# Fitting an antibody to the archaeal RNA polymerase subunit Rpo5

A lone phenylalanine sits on a helix of Rpo5, the only aromatic residue in a site that otherwise mixes charged, polar and greasy side chains. Our target is this subunit of DNA-directed RNA polymerase from a Candidatus Woesearchaeota archaeon, and the binder is an antibody Fv. Every structure and outcome here is a computed prediction, and none comes from an experiment.

The target sequence: MPKTIKIQDHILVPKHVLLTKEEAQALFSKYNITPSQMPMISAKDPAIKELNAEVGDVIKVLRNSQTEKDAVFFRIVKAD

The starting antibody: VH: EVQLEQSGAELMKPGASVKISCKATGYSFKQYRVEWIKQRPGHSLEWIGEINPGTGTAYYNEKVKGKVTFTADASSNTAYMQLSSLTSEDSAVYYCARSRIIMQYWGQGTTLTVSS VL: DIELTQSPATLSVTPGDSVSLSCRASQSKVYGFHWYQQKSHESPRLLIKYGDLKHSGIPSRFSGSGSGTDFTLSINSVETEDFGVYFCQQTRTNSNTFGGGTKLDIK

The predicted pose of the binder on its target:
């Protein structure tokens, strides 16, 4: 059967993952930050569209590039 | 369209047990937790706990441990809360809510009256 | 557990007034902080996420602010449909607490 190619699997597009409640709370605790201090990403962004993300969800971005190994970034989903 | 439909009002006697249902439609049932919230008349909202229908794992507010049991039936997209050994303190409206991190969608509430 | 204290308990206003509702946490590390509106005989409705992030479909007259232990819900130019009870909520791992509520009444 042919497999659907997801935008997340392309080497030039960083992998985007929804955090669970526990993961998000651990993130906030570990770095002593509030969600209002985090960079945001639109709920309609193609990189997260298939995740069914809702405004207020936390996205983990995994950089999979030739120049940055194991880079991890976080974003809050916003309306727009 | 996300919807949580709860079972109807219950009138119970002290010492009995009751099971309240929360039927989910419009989303992938196993991908979100079901939260349970109690509200006594004239009081604030009180979190009872949650269940992850995908894993079956439940977490309970320490104050209700031993009083409440959560279950979920993925074949019917329905979550259940059972309350045991009912007392008048259990008289309240009980809500279910869907959450990933935040309780964005709520059921209509189920009124439980415990009366001798 | 973190306790949330809302003030005032009741706030009587005329439509068109601007109001602020206070919620104070007993501890400063409040990671998930949200505001809900509950009208008579209805389920709670999510208004504000994470202290200041407006939920989808919420009118622009609602805004949230605050950090640490002090959080505020502001309503600019109250409309008749805004009367009801407002609850704040904090969330942490296996911990959820709601404030006692502020009732917004017509004067």

Residues are numbered sequentially along each chain, without an antibody numbering scheme. Each design makes one mutation in the template, meaning the best design so far. The first template is the starting antibody, which the modelling cannot place on the target with confidence.

## The light-chain loops and CDR-H3

With light-chain Tyr31→Ser, in CDR-L1, predicted binding holds steady. The serine only grazes the target's Gln25, Phe28 and Pro35, and there is no reliable template pose to compare it with. The tyrosine stays.

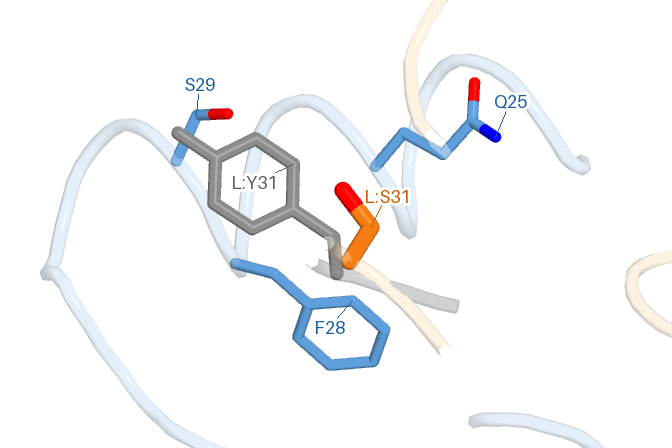
Light-chain Tyr31→Ser near the target's Gln25, Phe28 and Ser29, with the old side chain in gray, the new one in orange and target residues in blue. Only one of the repeated predictions is pictured each time, with dashes for its possible hydrogen bonds; the text goes by what most predictions agree on, which may be fewer bonds.

Light-chain Tyr50→Phe, in CDR-L2, is predicted to bind more weakly than the template. The mutation keeps the ring and removes a hydroxyl that could form hydrogen bonds. Neither version docks convincingly, so contacts cannot explain the loss, and Tyr50 is kept.

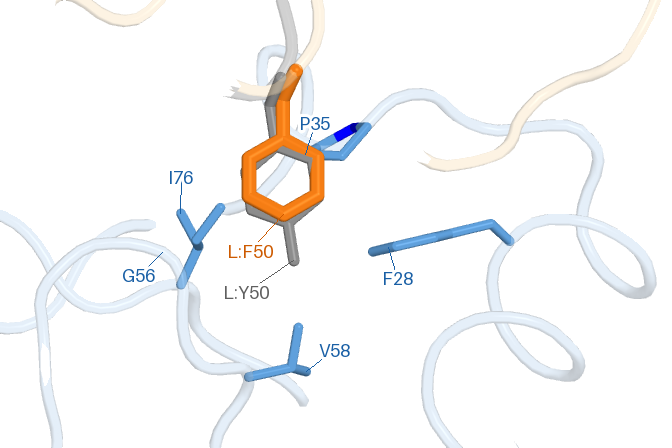
Light-chain Tyr50→Phe with the target's Phe28, Pro35, Gly56, Val58 and Ile76.

Heavy-chain Gln104→Phe, in CDR-H3, produces looser predicted binding. A polar amide becomes a bulky hydrophobic ring, but again there is no trustworthy pose from which to read a cause. The template is unchanged.

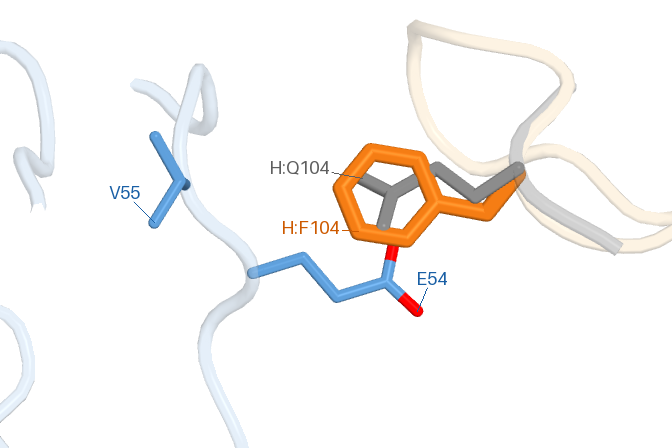
Heavy-chain Gln104→Phe with the target's Glu54 and Val55.

## The helix around Lys21

The modelled interface for heavy-chain Ile101→Leu, also in CDR-H3, is likely better than the template's. The antibody now has a credible pose, with the leucine resting against Lys21 and Ala24 on the target helix.

Isoleucine and leucine are the same size, but leucine branches one carbon farther from the backbone. That shape may fit better against alanine's methyl group and lysine's hydrocarbon stem. This design becomes the template.

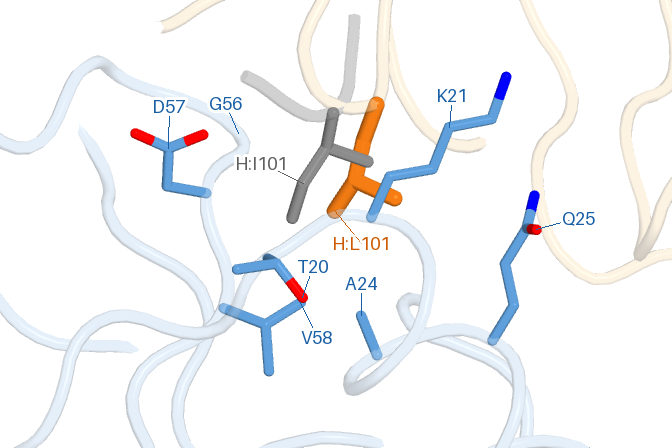
Heavy-chain Ile101→Leu among target residues including Lys21, Ala24, Gln25 and Val58.

With heavy-chain Glu35→Thr, in CDR-H1, predicted binding weakens. The glutamate forms a salt bridge with the target's Lys21, and without it the pose becomes uncertain. Threonine is shorter and neutral, so it probably cannot satisfy the lysine's charged tip. Glu35 stays.

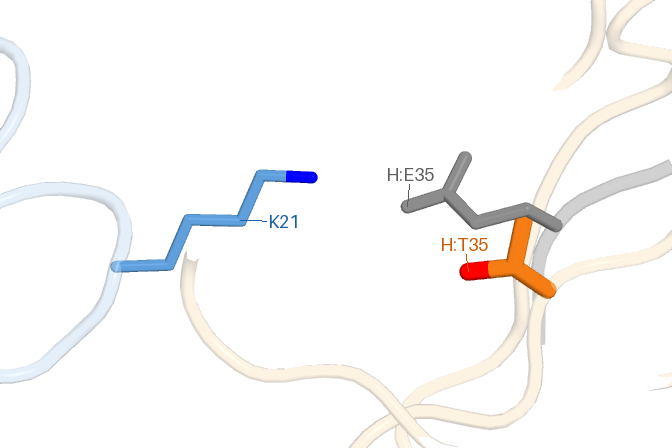
Heavy-chain Glu35→Thr with the target's Lys21.

Heavy-chain Arg33→Tyr, in the same loop, is predicted to bind more strongly than the template. The arginine has a mixed role: it forms a salt bridge with the target's Glu22, but it also leans on Lys21, bringing two positive charges together. Tyrosine lies against both target residues and hydrogen-bonds to Glu22.

Removing the repulsion while covering the two side chains with a ring seems to be worth more than the lost salt bridge. Tyr33 joins Leu101 in the template.

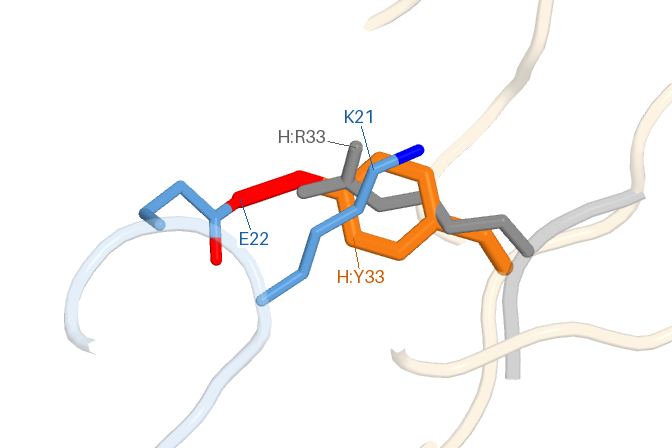
Heavy-chain Arg33→Tyr with the target's Lys21 and Glu22.

## The patch around Phe28

Light-chain Tyr31→Asp produces predicted binding equivalent to the template's. In this template the tyrosine spreads across the target's Gln25, Phe28 and Ser29, whereas aspartate touches only Phe28. Serine was also neutral here, in the starting antibody, so the ring's broad contact appears to contribute little. The mutation is not carried forward.

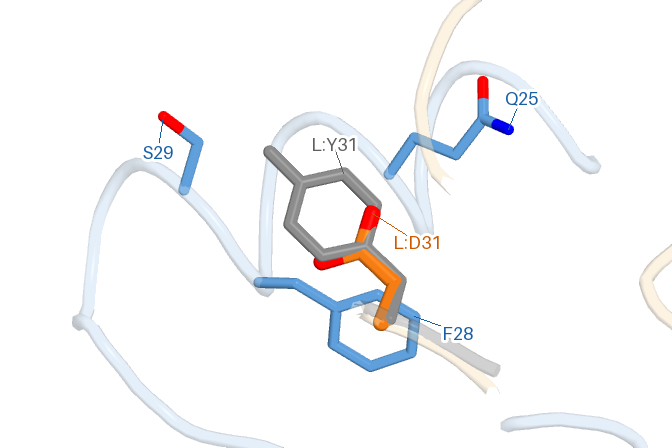
Light-chain Tyr31→Asp with the target's Gln25, Phe28 and Ser29.

## CDR-H3 opposite Asp57

The modelled interface for heavy-chain Arg100→Gln is likely far worse than the template's. The arginine lies against the target's Asp57 and forms a salt bridge with it, while the glutamine design has no dependable pose. Glutamine can still donate hydrogen bonds, but it lacks arginine's charge and reach.

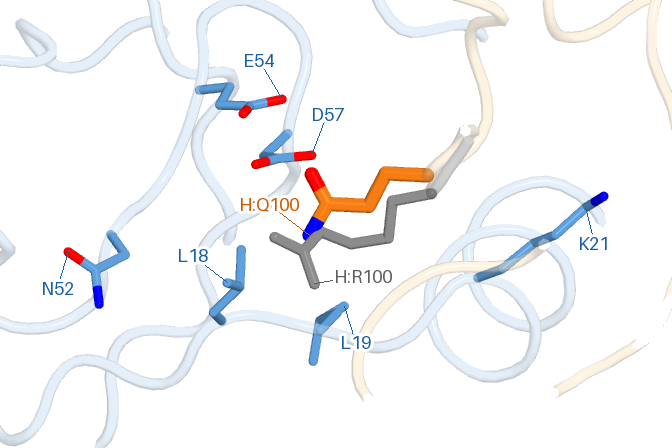
Heavy-chain Arg100→Gln laid onto the template's pose, with target residues including Leu18, Glu54 and Asp57.

With heavy-chain Arg100→Asp, predicted binding weakens sharply, and the antibody again cannot be placed reliably. The mutation removes the salt bridge and would put a negative charge near the target's Asp57. Repulsion may add to the damage, although glutamine shows that a neutral replacement is already very costly.

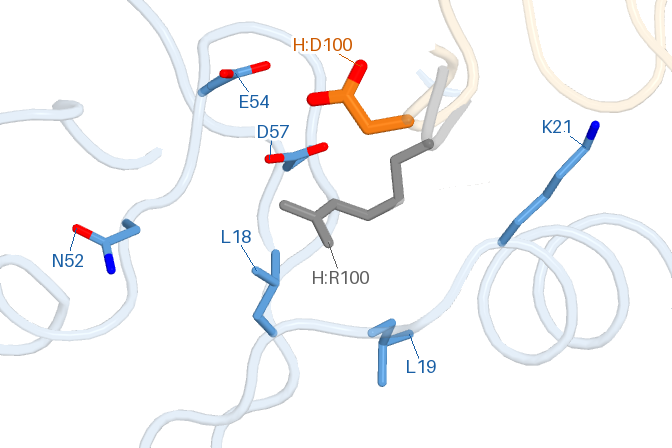
Heavy-chain Arg100→Asp laid onto the template's pose, with target residues including Leu18, Glu54 and Asp57.

Heavy-chain Arg100→Tyr is expected to bind far more weakly than the template. Tyrosine offers bulk and a hydroxyl, yet it too leaves the pose unresolved. The amide, the acid and the ring all lack a positive charge, which suggests that pairing with the target's Asp57 is what matters. Arg100 stays.

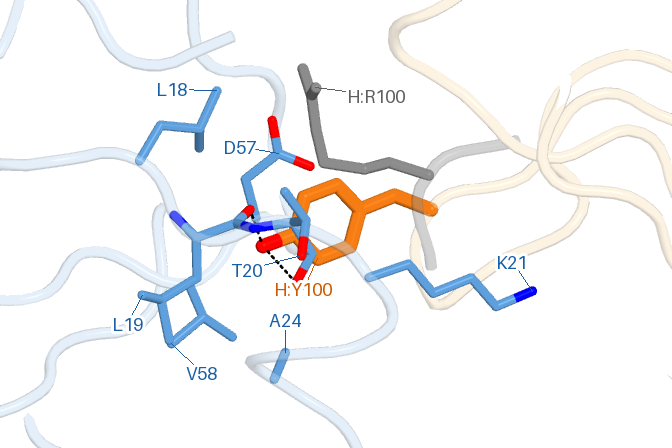
Heavy-chain Arg100→Tyr with target residues including Leu18, Lys21, Asp57 and Val58.

## The light chain near Met40 and Val55

Light-chain Leu53→Glu, in CDR-L2, produces about the same predicted binding as the template. Leucine makes a hydrophobic contact with the target's Met40, while glutamate instead meets Lys78 and forms a salt bridge with it. The two interactions may be of similar value, or both may be minor. The leucine is retained.

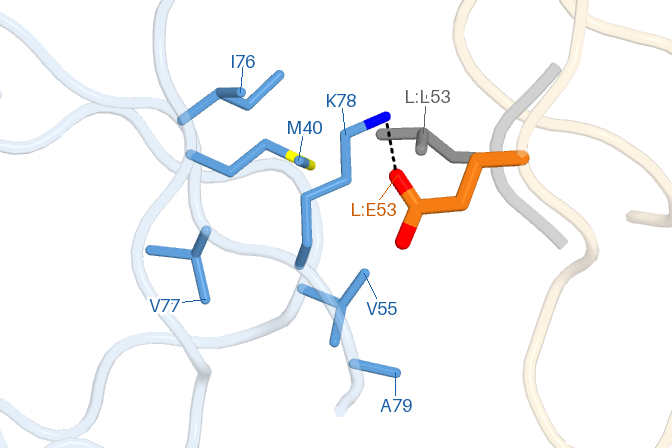
Light-chain Leu53→Glu with target residues including Met40, Ile76 and Lys78.

The modelled interface for light-chain Lys49→Leu, a framework mutation just before CDR-L2, is likely better than the template's. The lysine touches the target's Val55 and hydrogen-bonds to its backbone. Leucine gives up that bond but keeps the contact, and elsewhere heavy-chain Tyr32 comes to rest against the target's Glu54.

A hydrophobic side chain is a natural partner for valine, and it avoids the cost of partly shielding a charge from water. That, along with the added heavy-chain contact, could explain the gain. Leu49 enters the template.

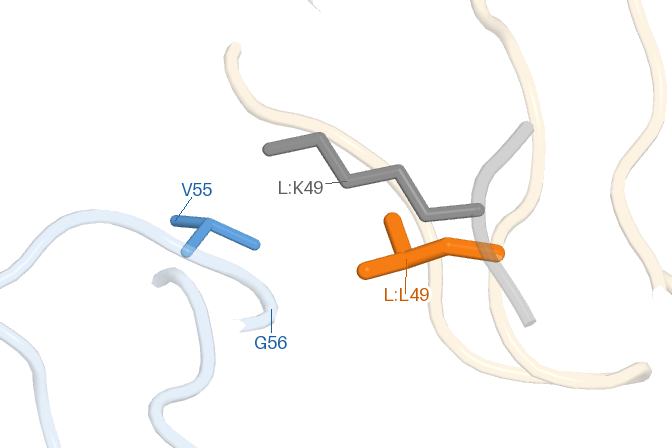
Light-chain Lys49→Leu with the target's Val55 and Gly56.

## The loop at Glu54

With heavy-chain Arg98→Lys, in CDR-H3, predicted binding holds steady. Lysine preserves the arginine's salt bridge to the target's Glu54, as one might expect when one long cation replaces another. Heavy-chain Ile102 also picks up a contact with the target's Gly56, to no clear benefit. The template keeps its arginine.

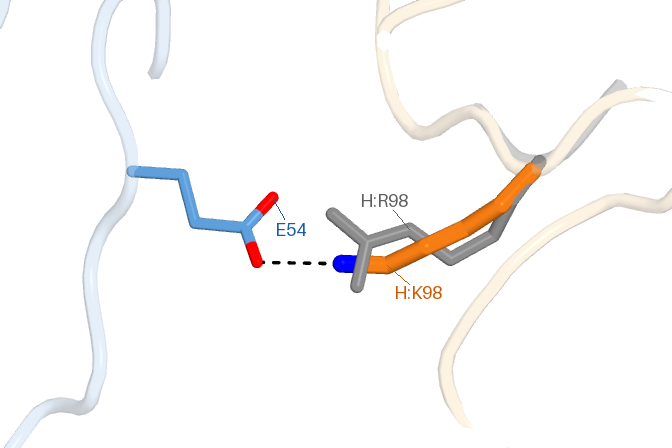
Heavy-chain Arg98→Lys with the target's Glu54.

Heavy-chain Arg98→His is expected to bind on par with the template. The salt bridge gives way to a hydrogen bond and close contact with the same Glu54. Heavy-chain Tyr32 gains a hydrogen bond to the backbone of the target's Asn52, and heavy-chain Ile102 again reaches the target's Gly56.

Histidine is usually neutral, so a polar partner for the glutamate seems sufficient here, perhaps helped by those added contacts. Arg98 remains in the template.

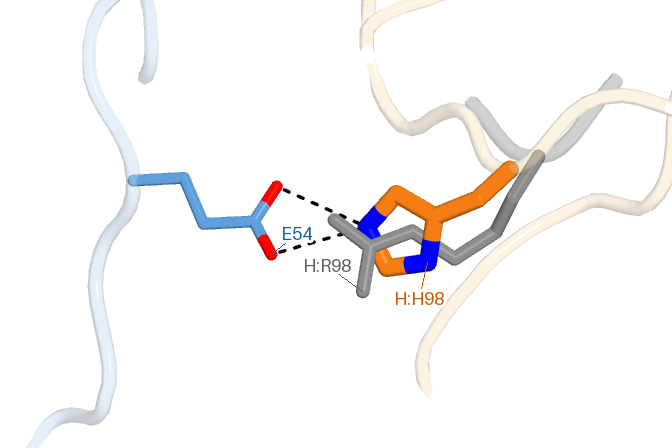
Heavy-chain Arg98→His with the target's Glu54.

## CDR-H1 against Glu22

Heavy-chain Tyr33→Phe produces predicted binding equivalent to the template's. The ring still covers the target's Lys21 and Glu22, but its hydrogen bond to Glu22 is gone. Heavy-chain Asn52 now bonds to that glutamate, and the backbone of light-chain Arg92 bonds to the target's Gln25. Meanwhile, heavy-chain Tyr32 loses contact with the target's Glu54, and light-chain Tyr31 with its Gln25.

The hydroxyl looks dispensable, at least when a neighbor can take over. This fits the idea that the earlier gain came from replacing a positive charge with a neutral ring. Tyr33 is kept.

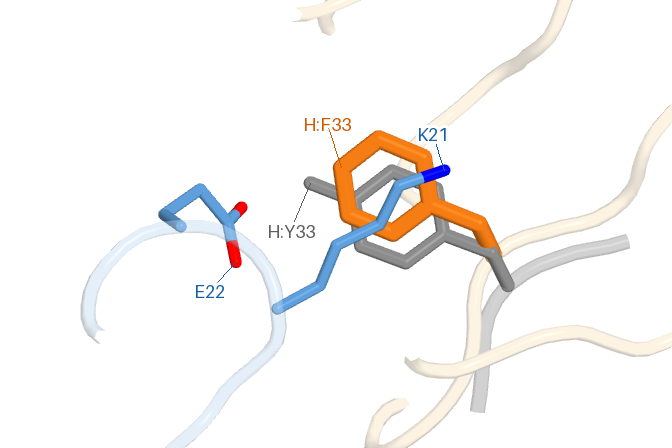
Heavy-chain Tyr33→Phe with the target's Lys21 and Glu22.

## The whole interface

The best design carries heavy-chain Arg33→Tyr and Ile101→Leu, together with light-chain Lys49→Leu. Its predicted binding is far better than the starting antibody's, though the modelled interface is only moderately confident.

Its sequence: VH: EVQLEQSGAELMKPGASVKISCKATGYSFKQYYVEWIKQRPGHSLEWIGEINPGTGTAYYNEKVKGKVTFTADASSNTAYMQLSSLTSEDSAVYYCARSRLIMQYWGQGTTLTVSS VL: DIELTQSPATLSVTPGDSVSLSCRASQSKVYGFHWYQQKSHESPRLLILYGDLKHSGIPSRFSGSGSGTDFTLSINSVETEDFGVYFCQQTRTNSNTFGGGTKLDIK

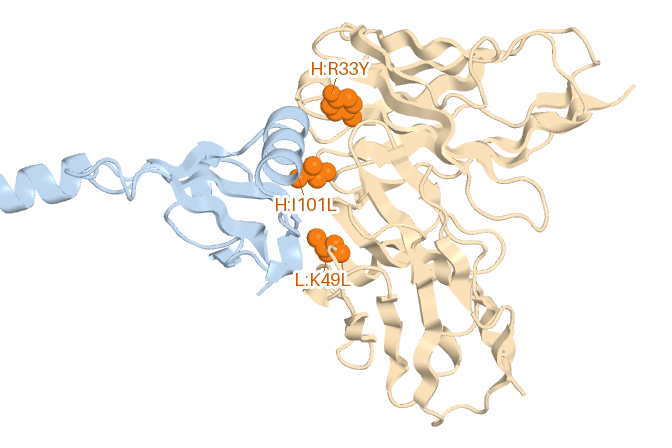
The whole final complex, with the target in pale blue, the antibody in pale orange and side chains that differ from the start as orange spheres.

## What Rpo5 wants from a binder

Above all, the predictions favor keeping two charge pairings. Heavy-chain Arg100 pairs with the target's Asp57 and also touches its Leu18. Heavy-chain Glu35 pairs with the target's Lys21, as does heavy-chain Glu50, which was never mutated.

Around those pairs, they favor uncharged side chains that fit closely. Heavy-chain position 101 prefers leucine, which in the final model meets the target's Lys21, Ala24 and Phe28. Heavy-chain position 33 takes either tyrosine or phenylalanine over the target's Lys21 and Glu22, and light-chain position 49 prefers leucine against its Val55. Light-chain Tyr50 contacts the target's Pro35, Gly56 and Ile76 and hydrogen-bonds to the Gly56 backbone, which may be why phenylalanine did worse there.

Other positions look more forgiving. Heavy-chain position 98 accepts arginine, lysine or histidine opposite the target's Glu54, and the mutations tried at light-chain positions 31 and 53 make little difference.

The predictions argue against leaving the target's Asp57 without its arginine, taking an acidic partner from its Lys21, or crowding that lysine with another positive charge. They also disfavor phenylalanine at heavy-chain position 104, for reasons the structures do not reveal.